Q: The target is the transcriptional regulatory protein OmpR from Faecalicoccus: MSKTMDNKINLLGNFCMENHISMTELQKLVKDREEKRTSSNEDHFENFKAFENKTIRSGDIKIDFEKKLAYKDKKLLNVHEHEFLILQMLVANQKEVISDIELLDLLRMYHHEVTRESLIVYASRISKMVGTSPIEEKYIRRMQKRGYYWSFSVTKK

The starting minibinder is: SKKELRKMLRYFENLINELEKHAKEGKTSFRFLKSFMSFVIARIEDFLISLKKQGLKKSKEAKKAKKLYKRIQKLYLKVYKKRRKQ

Computed backbone of the complex, before any changes:
Amino acid sequence: MSKTMDNKINLLGNFCMENHISMTELQKLVKDREEKRTSSNEDHFENFKAFENKTIRSGDIKIDFEKKLAYKDKKLLNVHEHEFLILQMLVANQKEVISDIELLDLLRMYHHEVTRESLIVYASRISKMVGTSPIEEKYIRRMQKRGYYWSFSVTKK
Amino acid sequence: SKKELRKMLRYFENLINELEKHAKEGKTSFRFLKSFMSFVIARIEDFLISLKKQGLKKSKEAKKAKKLYKRIQKLYLKVYKKRRKQ
């Protein structure tokens, strides 16, 4: 459902760019054609679970969620289970801030009881492993006092 | 051509200006704002990658595109924060 809306926006966005249509005009077009579907809250954990058994790409990062493997530029990353869970949560919710509390809850759900201080160390390590995107920006960014997010666009294979 | 690159940059900037207005006004749904911001972010990423492939990584156009990219990423995070308070 949210992917269908994203597809509609992508199609309309491309049309607008080719025809120099403003966002105000685009918003009217989308609203006029949208059914009376109400927006539902997205659940970060539901997105996390929806990526199981999939392969995704983001820049030079490839992640195989079925095999629990992550690659940077075709080189396998030495990612521990708790780091892979963090990576999956961030990538599944690309560009959205995932709070420290949400990540701690995720890790606890998967039997990793860790301190917030340890979480910071784990997030830093995975951030260094994935490094920077093809546009030379860090993949994993910290939003001070709020959490972490995956900054580059994600595509499915 | 550089003329078409600058035209695209003006279009990105105009889209970001409109997105900032709609985010401030609060009358546009979170789902629409998020989807359209994600679309614009991805288009700027593609634009920057294309400039790098053309050997224009250090051009004035690439520098402006990076500024626009950071600007809309900041807006995206603000919109997400505002959503959590609703």

A: All structures and binding effects discussed here are inferred by computation, not observed.

Q: What do Leu19→Ile in binder helix 1 and Glu45→Arg in helix 2 do?

A: The starting binder has no reliable placement, so neither old residue has assignable contacts. The predicted effect is negative. Placement remains uncertain, leaving no structural explanation.

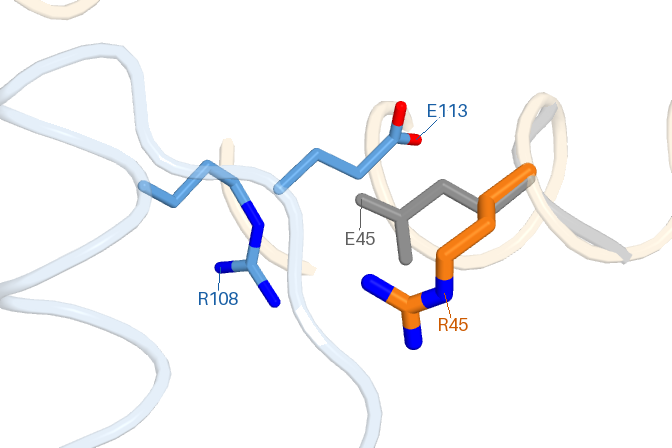
Glu45→Arg near target Arg108 and Glu113, with the old binder overlaid on the new pose (old side chain gray, new orange, target blue). The close-ups each come from a single predicted structure, whose polar contacts are dashed; the description keeps to bonds found in a majority of the models.

Q: What about Tyr76→Asn in helix 3?

A: Tyr76 likewise has no assignable partners. This replacement is predicted to stabilize the complex greatly, and the candidate becomes the working design. Asn76 hydrogen-bonds to the backbone of target Lys95, suggesting that a compact amide helps seat the binder.

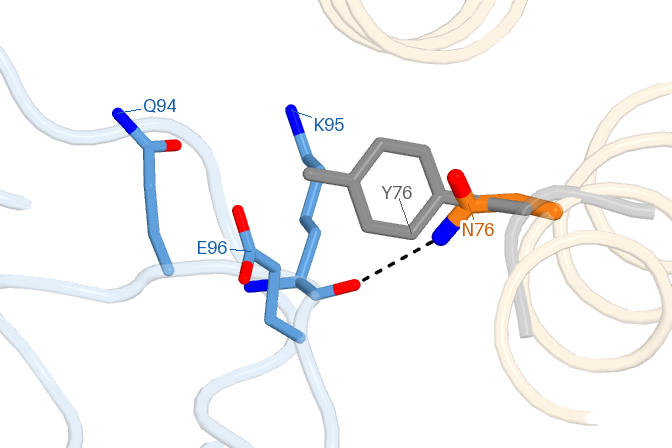
Tyr76→Asn beside target Gln94, Lys95 and Glu96.

Q: And Arg31→Lys in helix 2 with Tyr69→Leu in helix 3?

A: Arg31 touches target Met5 and Glu35, near the target's like-charged Arg37, while Tyr69 rests on target Ile135 and Glu137. The pair is predicted to be damaging. Lys31 meets target Ser39, and Leu69 only grazes the tyrosine's partners, so lost ring packing may contribute.

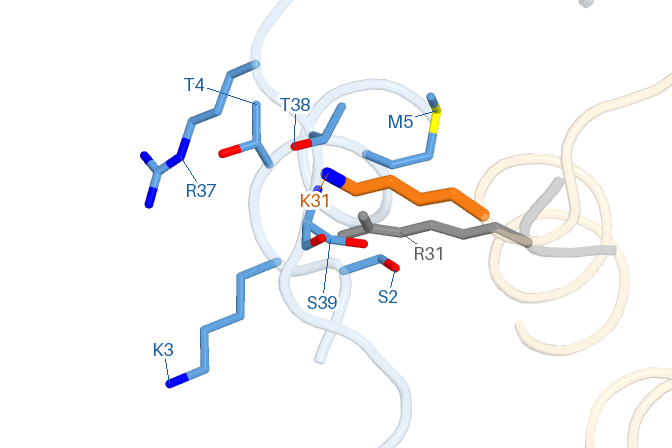
Arg31→Lys with target Met5, Arg37 and Ser39.

Q: How do Arg43→Trp in helix 2 and Lys66→Leu in helix 3 fare?

A: Arg43 touches target Met17. Lys66 hydrogen-bonds to the target's Ile135 backbone and forms a salt bridge with its Glu137. Together the replacements are predicted to destabilize the complex. The binder shifts, Trp43 meets target Leu12, and Leu66 loses both polar links; either change could be responsible.

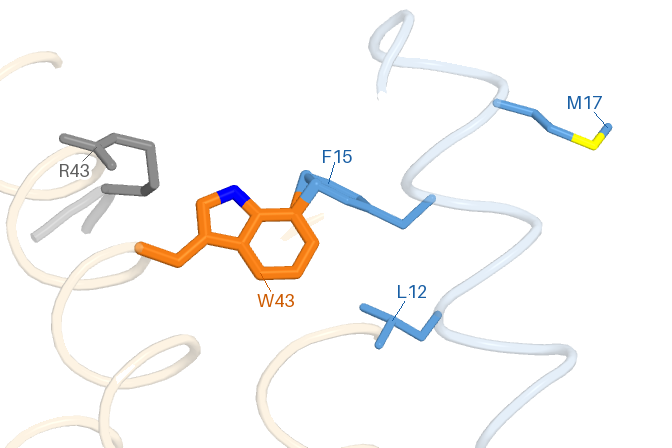
Arg43→Trp with target Leu12, Phe15 and Met17.

Q: What happens with Glu45→Arg and, in helix 3, Tyr80→Asp?

A: Glu45 lies against target Phe152 and hydrogen-bonds to the backbone and side chain of target Ser153. Tyr80 covers target Glu96 and Val97, bonding to the latter's backbone. The predicted effect is strongly negative. No dependable pose remains. Arginine may spoil the serine bonds, and aspartate may repel target Glu96.

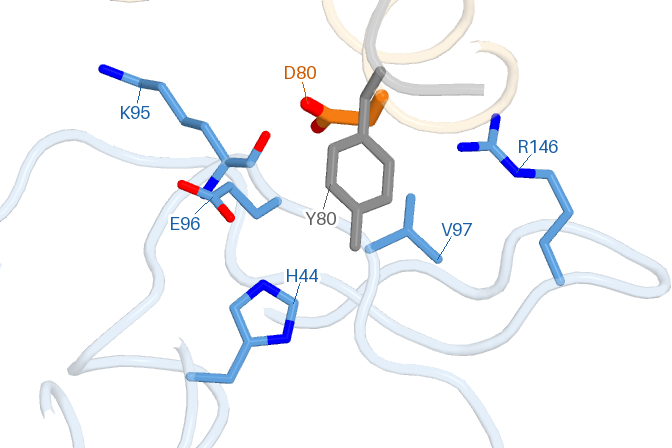
Tyr80→Asp overlaid on the earlier pose, near target Lys95, Glu96 and Val97.

Q: And Tyr69→Asn alone?

A: Tyr69 lies on target Ile135 and Glu137. This candidate is predicted to be severely damaging. The binder loses its defined placement. Like the leucine candidate, this suggests that the site needs a broad packing surface.

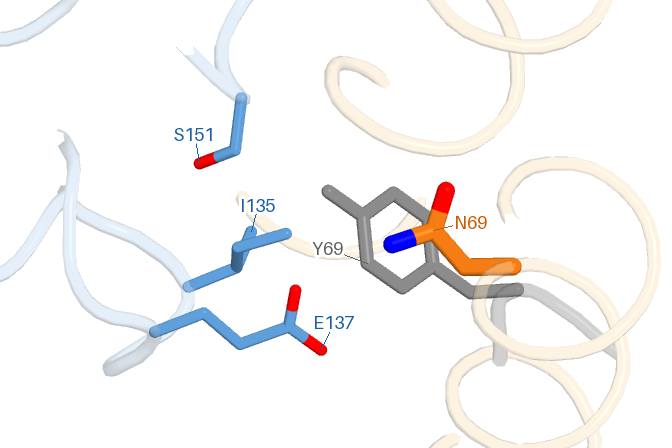
Tyr69→Asn with target Ile135, Glu137 and Ser151.

Q: What of Phe39→Asp in helix 2 with Lys66→Tyr?

A: Phe39 contacts target Ile9, Gly13 and Met17, and Lys66 links to target Ile135 and Glu137. The pair is predicted to be tolerated, without gain, so the working design stays. In a shifted pose, Asp39 brushes target Leu12, while Tyr66 packs against and hydrogen-bonds to target Glu137, perhaps compensating for the salt bridge.

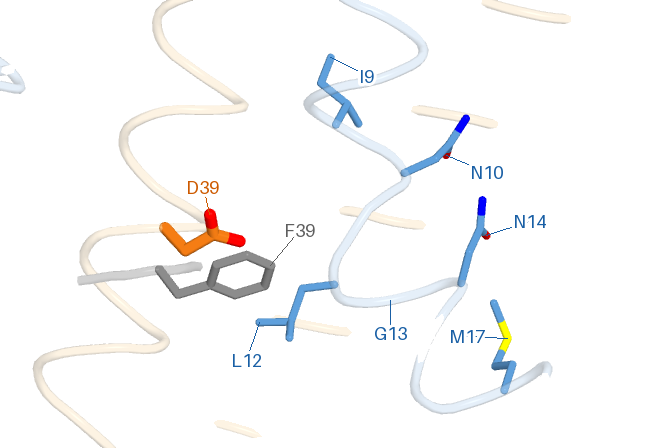
Phe39→Asp with target Ile9, Leu12, Gly13 and Met17.

Q: What does Phe32→Lys in helix 2 do?

A: Phe32 sits among target Met5, Ile9, Met23, Leu26 and Gln27. The predicted effect is neutral, and the replacement is not kept. The binder moves and Lys32 forms a salt bridge with target Glu34, which may offset the lost hydrophobic packing.

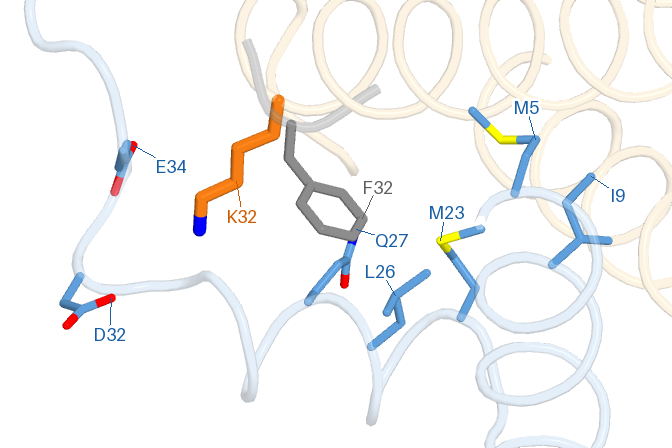
Phe32→Lys with target Met23, Leu26, Gln27 and Glu34.

Q: And Glu45→Asp?

A: Glu45 engages target Phe152 and Ser153. Aspartate is predicted to destabilize the complex sharply. No reliable placement survives although the charge is unchanged, so glutamate's extra reach probably matters.

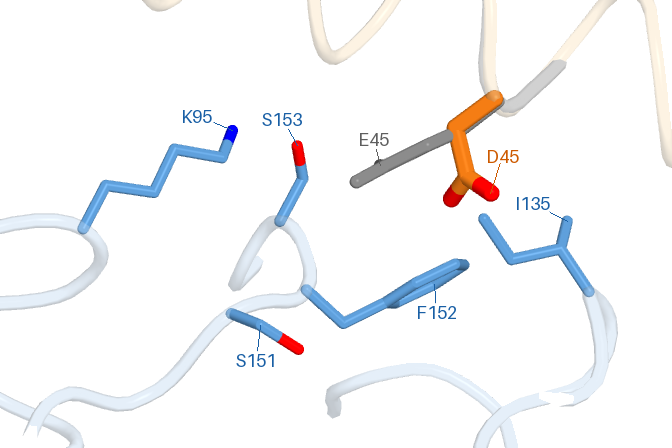
Glu45→Asp overlaid on the earlier pose, near target Phe152 and Ser153.

Q: How about Phe39→Ile with Arg83→Trp in helix 3?

A: Phe39 touches target Ile9, Gly13 and Met17, and Arg83 bonds to the backbone of target Arg37. This candidate is predicted to be advantageous and becomes the working design. Ile39 has no consistent partner, while Trp83 lies against target Thr38 and Ser39. The broad ring may help, though neither replacement is isolated.

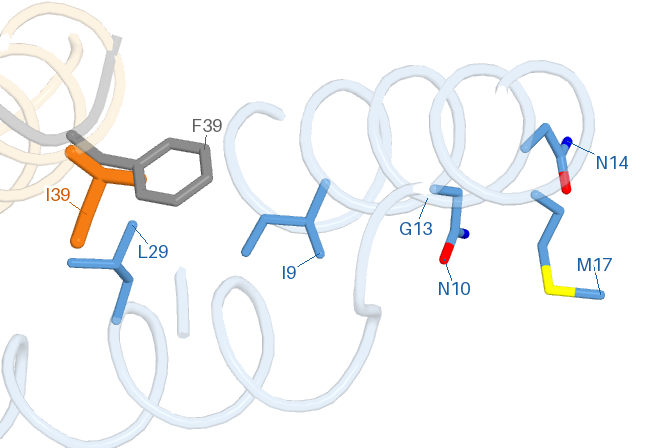
Phe39→Ile with target Ile9, Gly13, Met17 and Leu29.

Q: What follows from Lys7→Arg in helix 1 and Ala42→Glu in helix 2?

A: Lys7 makes no lasting contact, and Ala42 just reaches target Ser153. The predicted effect is negligible, so neither is retained. Arg7 stays unengaged, and Glu42 fits against that serine, apparently adding little.

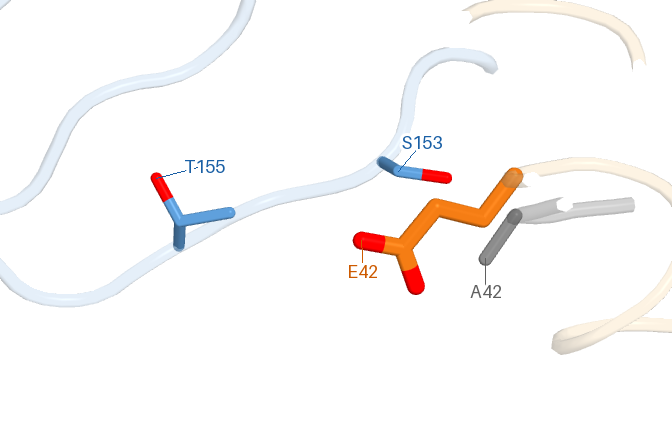
Ala42→Glu beside target Ser153 and Thr155.

Q: And Arg31→Asp with Lys34→Glu, both in helix 2?

A: Arg31 touches target Glu35, and Lys34 forms a salt bridge with target Glu96. The replacements are predicted to be highly damaging. The pose changes, with Asp31 pairing with target Arg37 while Glu34 disengages. Repulsion from target Glu96 may outweigh the new bridge.

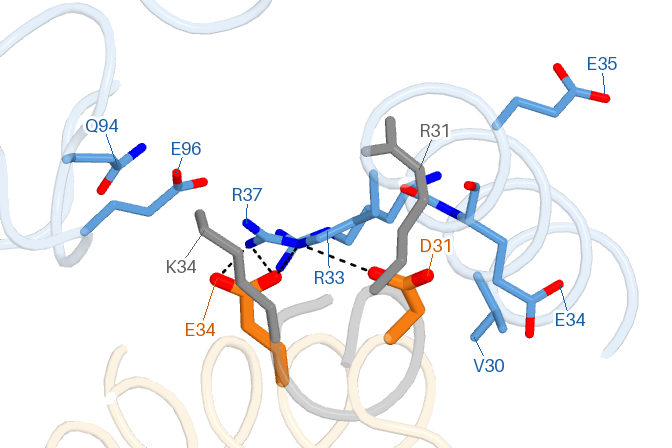
Arg31→Asp and Lys34→Glu with target Arg33, Glu35, Arg37 and Glu96.

Q: How does Glu45→Tyr fare alongside Leu48→Val in the same helix?

A: Glu45 sits against target Phe152 and hydrogen-bonds to target Ser153, while Leu48 leans on target Ile135. This pair is predicted to destabilize the complex severely. The binder has no trustworthy placement. Tyrosine probably cannot reproduce glutamate's bonds, and valine may fall short of the isoleucine, but their effects cannot be separated.

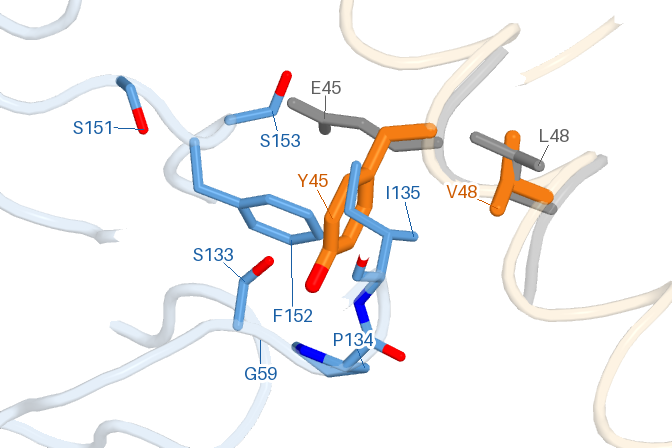
Glu45→Tyr and Leu48→Val overlaid on the earlier pose, near target Ile135, Phe152 and Ser153.

Q: What about Lys34→Phe?

A: Lys34 both packs against target Glu96 and pairs with its charge. Here the predicted effect is negative. Phe34 touches target Lys95 and Glu96, and binder Arg84 takes up a bridge to that glutamate, but binder Asn76 loses its backbone bond. Positive charge at position 34 itself seems preferable.

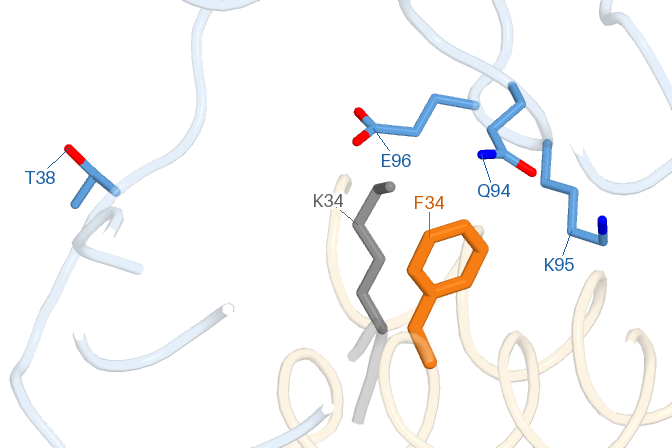
Lys34→Phe with target Gln94, Lys95 and Glu96.

Q: What does Lys66→Pro do?

A: Lys66 bonds to the target's Ile135 backbone and bridges to its Glu137. Proline is predicted to be very damaging. Pro66 keeps no regular partner. The lost polar links probably matter, and proline may also distort helix 3.

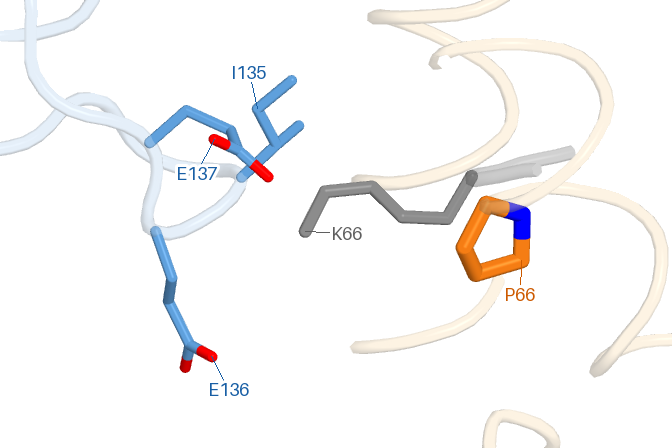
Lys66→Pro with target Ile135, Glu136 and Glu137.

Q: And Lys34→Phe with Phe36→Met, also in helix 2?

A: Lys34 pairs with target Glu96, and Phe36 rests on target Leu26. The combination is predicted to destabilize the complex. As the binder shifts, Phe34 disengages and Met36 settles among target Met23, Leu26, Gln27 and Val30. Since Lys34→Phe is unfavorable alone, the missing salt bridge is a plausible cause.

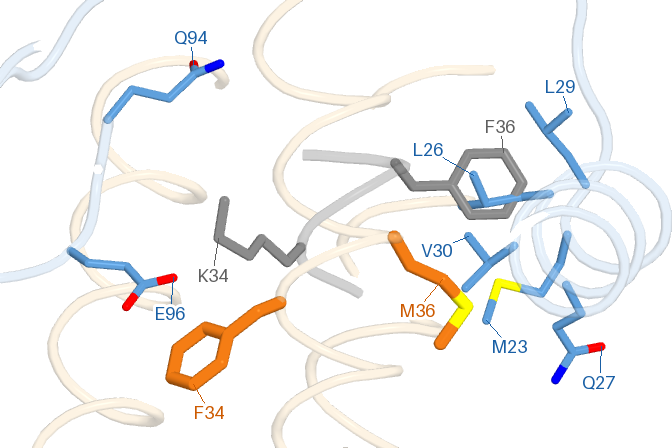
Phe36→Met and Lys34→Phe with target Met23, Leu26, Val30 and Glu96.

Q: What about Phe36→Met with Lys81→Phe in helix 3?

A: Phe36 touches target Leu26, and Lys81 lies along target Met143. The predicted effect is positive, and both replacements enter the working design. In a shifted pose, flexible Met36 again fits among target Met23, Leu26, Gln27 and Val30, while Phe81 spans target Val97, Met143 and Arg146. Broader nonpolar packing may explain the gain, though neither replacement is tested alone.

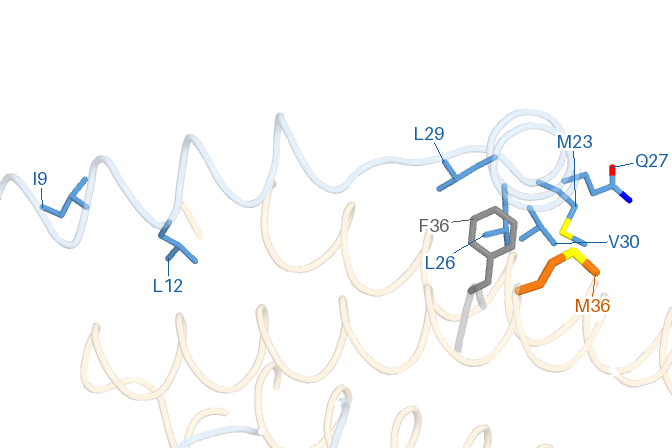
Phe36→Met with target Met23, Leu26, Gln27 and Val30.

Q: Which design comes out best overall?

A: This last candidate, carrying Phe36→Met, Phe39→Ile, Tyr76→Asn, Lys81→Phe and Arg83→Trp, has a confidently modelled interface and is predicted to be far better than the start. Its sequence is: SKKELRKMLRYFENLINELEKHAKEGKTSFRFLKSMMSIVIARIEDFLISLKKQGLKKSKEAKKAKKLYKRIQKLNLKVYFKWRKQ

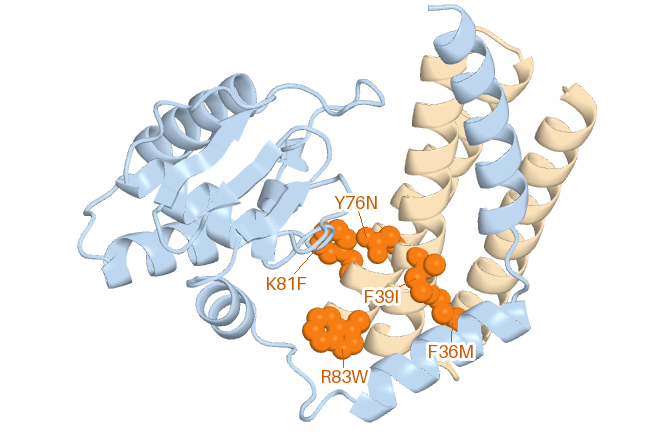
The final complex, with the target pale blue, the binder pale orange and the side chains that differ from the start as orange spheres.

Q: What does this target want from a binder?

A: The predictions favor polar anchors on binder helices 2 and 3: a compact amide at 76 for the target's Lys95 backbone, glutamate at 45 for target Ser153, and lysine at 34 for target Glu96. Position 66 appears to need a side chain that can bond to target Glu137, preferably lysine.

They also favor broad packing surfaces, with tyrosine at 69 against target Ile135 and probably at 80 against target Glu96 and Val97. Methionine at 36 with phenylalanine at 81, and isoleucine at 39 with tryptophan at 83, are supported only as pairs.

The predictions argue against shortening or otherwise replacing binder Glu45, shrinking position 69, removing the positive charge at 34, and putting proline at 66.